The starting design is a 74-residue helical minibinder that lies across strands of its target, a multiubiquitin domain-containing protein from the Burkholderia cepacia complex.

Target sequence: MNQTGTEAAETLRPEQHKVYVNTEEKIVEGKFLAFQEVVKLAFPDGPFGDRIVYSVLYHYEHETQEYTLDKGQKVEVRNGMVFDVDNADRS

Starting binder sequence: NSELKKEYRKKKRKVLNLIQIIKQLIEELIEKGDKEAIESIKKFIEELIEAIKELIEVIKEYIEELIEEILENQ

The binder's first helix does most of the touching. Its R13, L16 and N17 gather around target L57, with R13 forming salt bridges to target E66 and D84, while I21 and Q24 rest on target V53. The second helix meets target A88, D89 and R90, and binder E28 and D34 pair with that same arginine.

All structures and binding effects here are computed, and none has been tested by experiment. Each variant is built on and compared with the template, the best design so far, which changes only where stated. Residues belong to the binder unless marked as the target's.

Problem: What do I21M and D34F do to the predicted strength of the complex?

Solution: They weaken it. In the template, I21 packs against target V53 and the loop residue D34 pairs with target R90. Phenylalanine cannot form that salt bridge, and methionine is more flexible than isoleucine, but the variant has no reliable pose to show which matters.

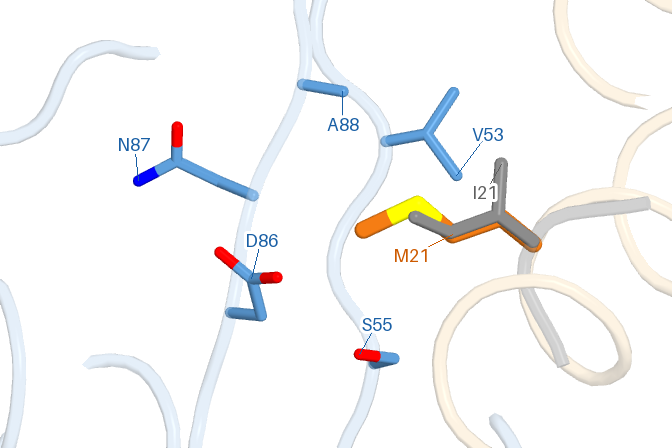
I21M near target V53, S55 and A88, with the old side chain gray, the new one orange and target residues blue. Throughout, dashed lines are the polar contacts of just the one model drawn; some don't hold up in repeat predictions, and the text doesn't count them.

Problem: Consider K14R and A37V. Do they raise, lower or preserve predicted binding?

Solution: They preserve it. On the first helix, position 14 loses a faint contact with target D86. On the second, valine settles against target R90, which alanine only grazes. Both changes appear minor.

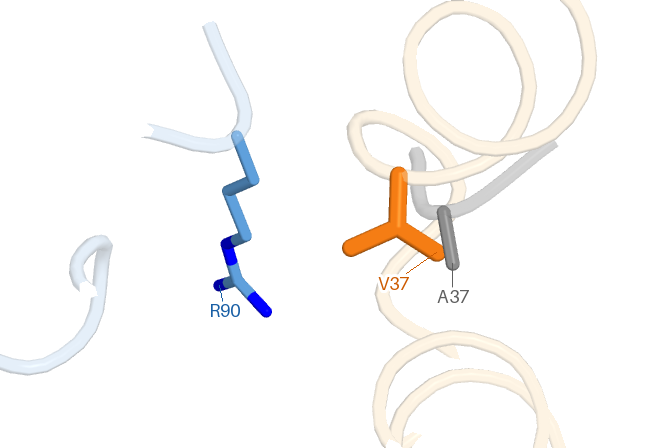
A37V beside target R90.

Problem: Is the Q20R, D34G variant expected to hold the target as well as before?

Solution: No, it holds less well, and its placement is uncertain. The template's Q20 hydrogen-bonds to the backbone of target V56 and L69, a setting that may suit a compact amide better than arginine. Glycine also removes D34's charge, so the cause stays open.

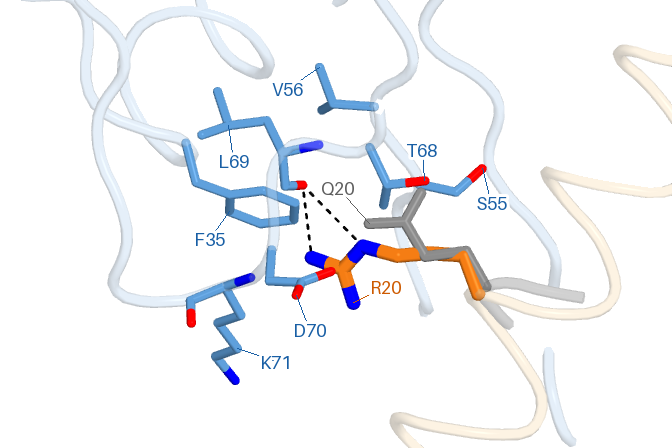
Q20R among target S55, V56, T68, L69 and D70.

Problem: How do L16Y, Q20R and K35E affect the modeled strength of the complex?

Solution: They weaken it, leaving no dependable pose. K35 has no lasting target contact, so suspicion falls on the other two mutations. Tyrosine may crowd the spot where L16 meets target L57 and E66, and Q20's amide is again gone.

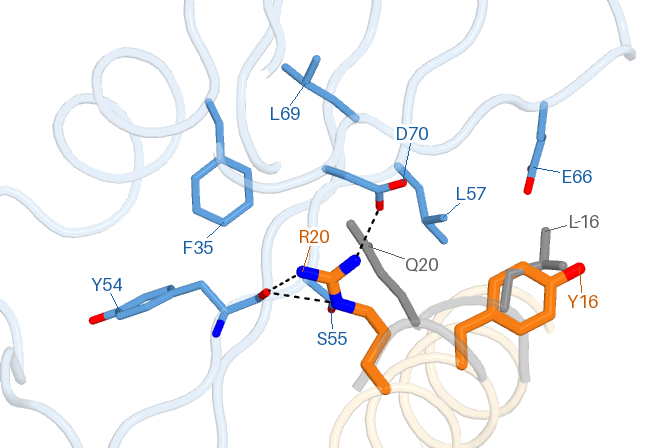
Q20R and L16Y near target S55, L57, E66 and D70.

Problem: Consider L16K and K43E. Does predicted binding rise, fall or stay level?

Solution: It falls, and the model cannot place the binder with confidence. Lysine puts a charge beside the hydrophobic target L57, while glutamate cannot donate K43's hydrogen bond to the backbone of target D89. Either could contribute.

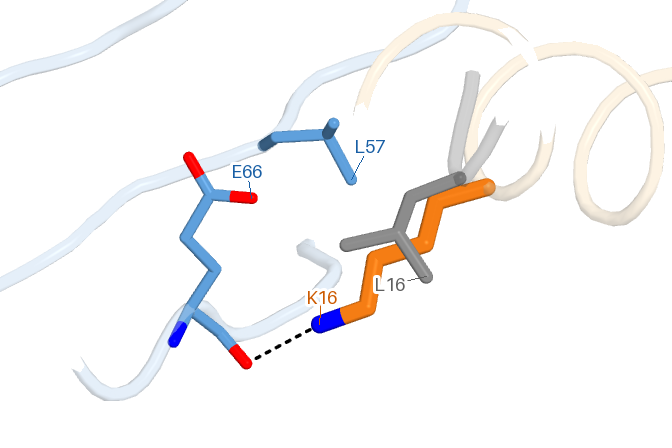
L16K beside target L57 and E66.

Problem: With L16V, E28R and K43L, is the binder predicted to hold on as firmly?

Solution: No, far less firmly. Valine shortens the side chain facing target L57, leucine gives up K43's hydrogen bond, and arginine turns E28's attraction to target R90 into likely repulsion. Without a trustworthy pose, these explanations remain tentative.

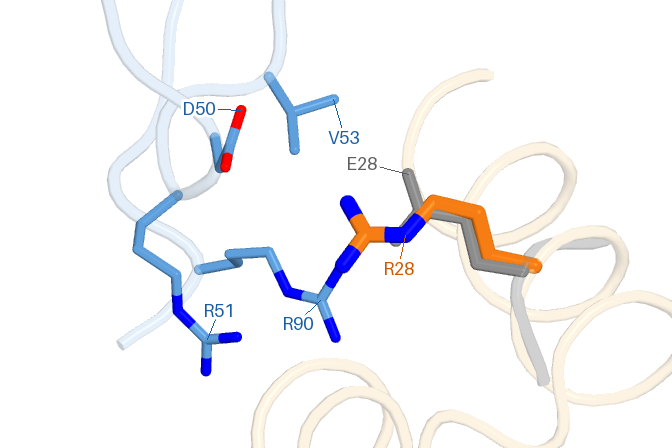
E28R, overlaid on the template's pose, near target D50, R51, V53 and R90.

Problem: What do N17H and S40D do to the computed strength of the complex?

Solution: They strengthen it greatly, and this variant becomes the template. H17 keeps asparagine's contacts with target S55 and L57, adds a hydrogen bond to target D84, and packs against target V85 and D86. A ring that both packs and hydrogen-bonds plausibly suits these partly polar strands. D40 trades a hydrogen bond to the backbone of target R90 for salt bridges with target R51 and R90. The shared gain comes despite Q20 losing both bonds to the target backbone.

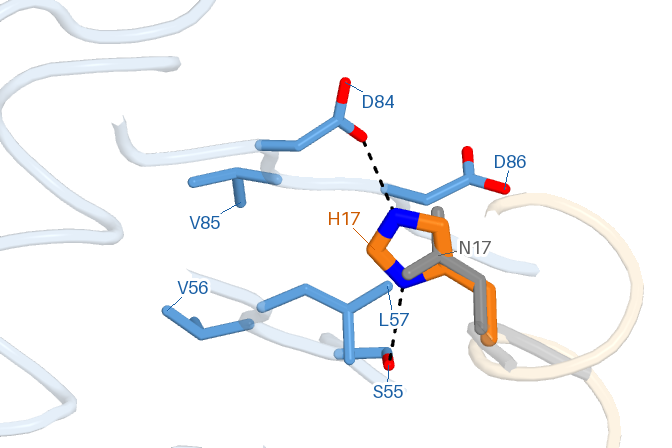
N17H among target S55, L57, D84, V85 and D86.

Problem: Take A37I and K43E. Do they raise, lower or preserve modeled binding?

Solution: They preserve it. I37, like alanine, only brushes target R90. E43 loses the bond to the backbone of target D89, and the D34 and E36 salt bridges disappear, but Q20 regains its backbone bonds, perhaps compensating.

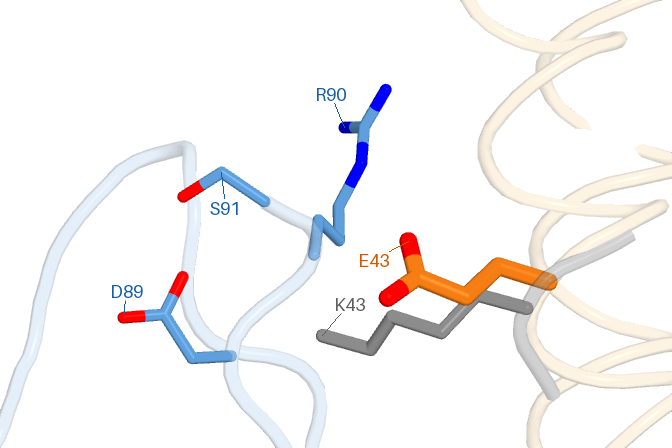
K43E near target D89, R90 and S91.

Problem: Is the L16K, H17N variant expected to grip the target as well as the template does?

Solution: No, it grips much less well. K16 still touches target L57 and gains a salt bridge with target E66, though R9 loses its own bridge to that glutamate. N17 gives up histidine's contacts with target D84 and V85. The new charge pair seems a poor exchange.

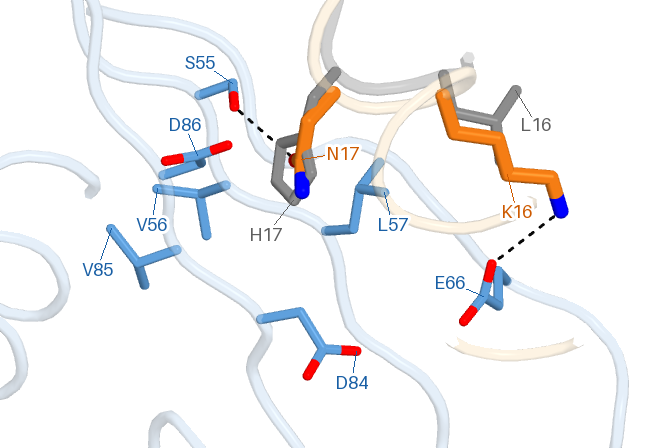
H17N and L16K near target S55, L57, E66, D84 and V85.

Problem: What do L16I, H17R and D40E do to the predicted strength of the complex?

Solution: They weaken it sharply. E40 keeps aspartate's salt bridges, and I16 keeps target L57 but loses target E66. R17 bonds to target S55 and D84 yet misses target V85, while K14 loses a bridge to target D86. Histidine's shape may matter more here than a full charge.

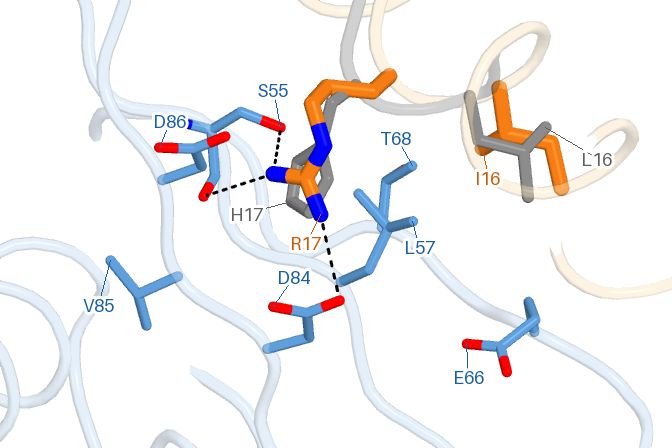
H17R and L16I near target S55, L57, E66, D84 and D86.

Problem: Consider R9K and E36H. Is binding predicted to rise, fall or hold steady?

Solution: It holds steady. In this template, R9 on the first helix reaches target H59, T64 and E66, and E36 on the second pairs with target R51. Neither replacement keeps a steady contact. Q20 recovers its backbone bonds, but the contacts do not fully explain the tolerance.

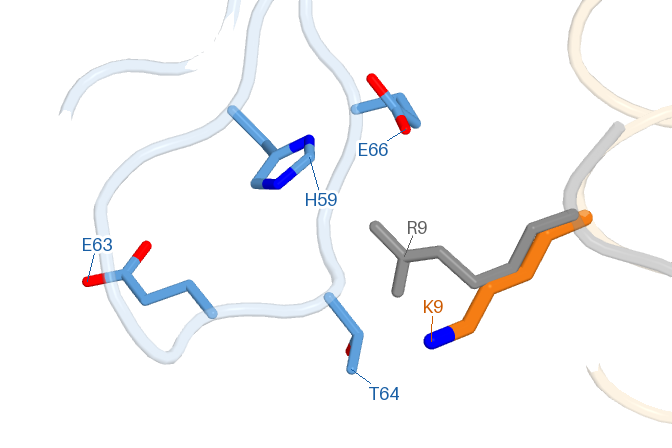
R9K near target H59, E63, T64 and E66.

Problem: Does the L16V, E36R variant still hold on as well in the model?

Solution: No, it holds less well. V16 reaches target L57 but not target E66, and R36 loses the bridge to target R51. Similar losses at 36 have just been tolerated, so the shorter valine, or the new positive charge near the target's arginines, may be responsible.

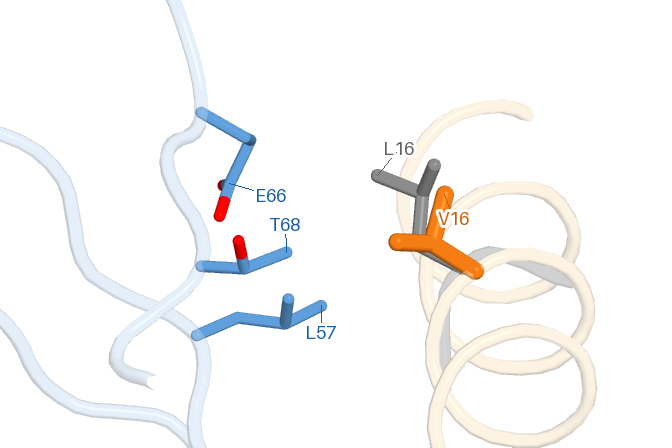
L16V near target L57, E66 and T68.

Problem: How do L25V, A37L and D40S change the expected strength of the complex?

Solution: They strengthen it, giving a new template. V25 stays against target R90, L37 packs there where alanine hardly reaches, and F44 joins them. The restored S40 bonds to that arginine's backbone, while the salt bridges from positions 34, 36 and 40 vanish. Nonpolar packing along the arginine's long side chain may outweigh exposed charge pairs, though no mutation is isolated.

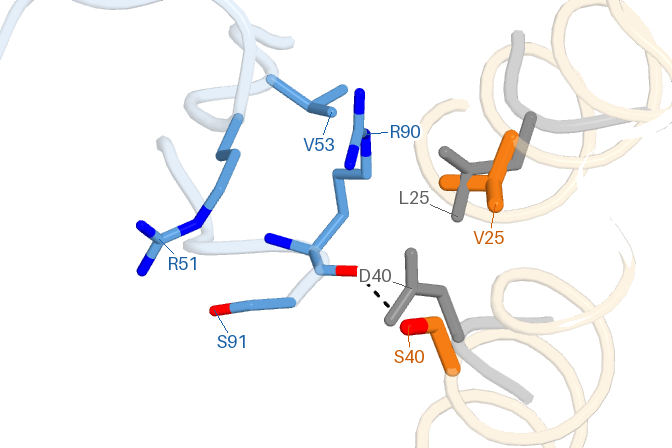
D40S and L25V near target R51, V53, R90 and S91.

Problem: Consider R9V, L37V and F44W. Do they raise, lower or preserve computed binding?

Solution: They lower it substantially. V9 loses arginine's bonds to target H59, E63 and E66, and V37 falls away from target R90. W44 keeps phenylalanine's partners, target A88 and R90. The two shortened side chains are the likelier causes, though tryptophan's bulk cannot be excluded.

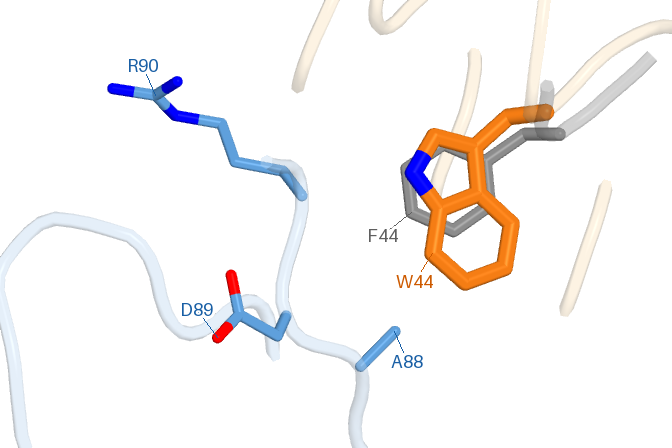
F44W beside target A88, D89 and R90.

Problem: Is the L16I, F44L variant predicted to hold the target as well as before?

Solution: Yes, about as well. I16 keeps only target L57, and L44 leaves target R90 and just skims target A88. New packing by H17 and I21 may offset this. Isoleucine's acceptability here points toward H17R or D40E as the earlier difficulty.

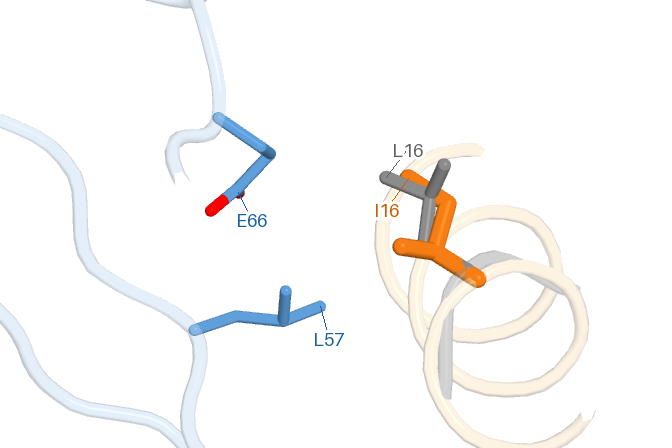
L16I beside target L57 and E66.

Problem: What do R9A and E28R do to the modeled strength of the complex?

Solution: They weaken it greatly. A9 makes none of arginine's contacts. R28 finds a hydrogen bond to the backbone of target D50, but replaces a salt bridge with positive charge close to target K71 and R90. Repulsion probably contributes.

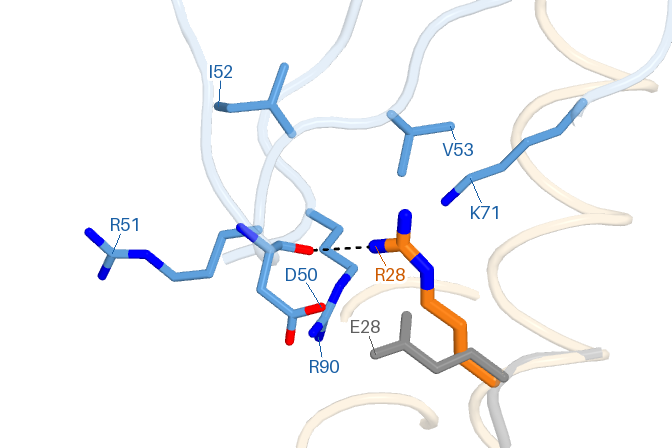
E28R near target D50, R51, K71 and R90.

Problem: Take L4V, V25L and E28I. Does predicted binding go up, go down or stay put?

Solution: It goes down. Position 4 has no steady target contact either way, and L25 packs against target R90 as valine does. I28 forfeits the salt bridge to that arginine, and F44 loses contact with it too. The missing acid is a plausible cause.

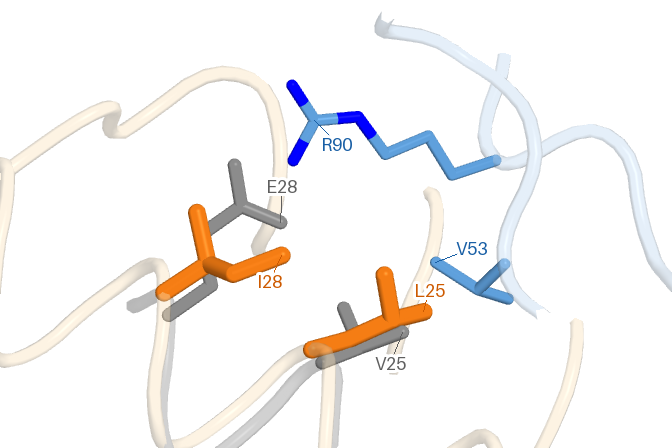
V25L and E28I near target V53 and R90.

Problem: With V25Y and S40W, is the binder expected to hold on as well as before?

Solution: No, it holds less well. Y25 adds packing against target V53, but W40 swaps serine's bond to the backbone of target R90 for packing, and F44 loses that arginine. Two large rings may crowd the site.

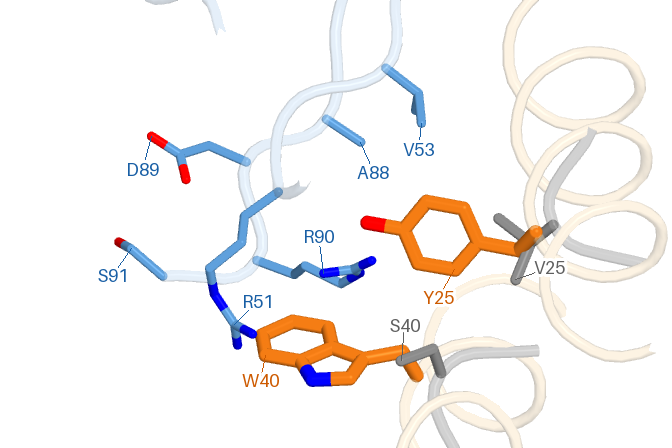
V25Y and S40W around target V53, A88 and R90.

The best design carries N17H, L25V and A37L, with position 40 back at serine. It is predicted to bind far better than the start, through a confidently modeled interface.

Final binder sequence: NSELKKEYRKKKRKVLHLIQIIKQVIEELIEKGDKELIESIKKFIEELIEAIKELIEVIKEYIEELIEEILENQ

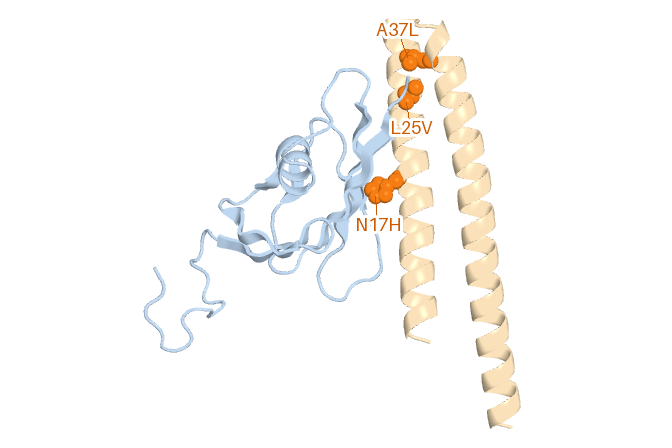
The final complex, with the target pale blue, the binder pale orange and side chains that differ from the start as orange spheres.

The predictions favor a binder that covers two areas, although mutations made in groups leave individual roles inferred. On the strands, they favor histidine at 17, spanning target S55, L57 and D84 through D86, with leucine or isoleucine at 16 against target L57. R13 and R9 meet the target's acidic residues; lysine is tolerated at 9, whereas valine and alanine appear only in much weaker variants. Q20, I21 and Q24 continue the interface over target T68 and V53.

Around target R90, the predictions favor moderate nonpolar side chains such as V25, L37 and F44, a small hydrogen-bonding S40, and an acid at 28. The salt bridges from 34, 36 and 40 appear dispensable. The choices to avoid, judging by the variants that contain them, are arginine at 17, 20 or 28, lysine, valine or tyrosine at 16, and large rings together at 25 and 40.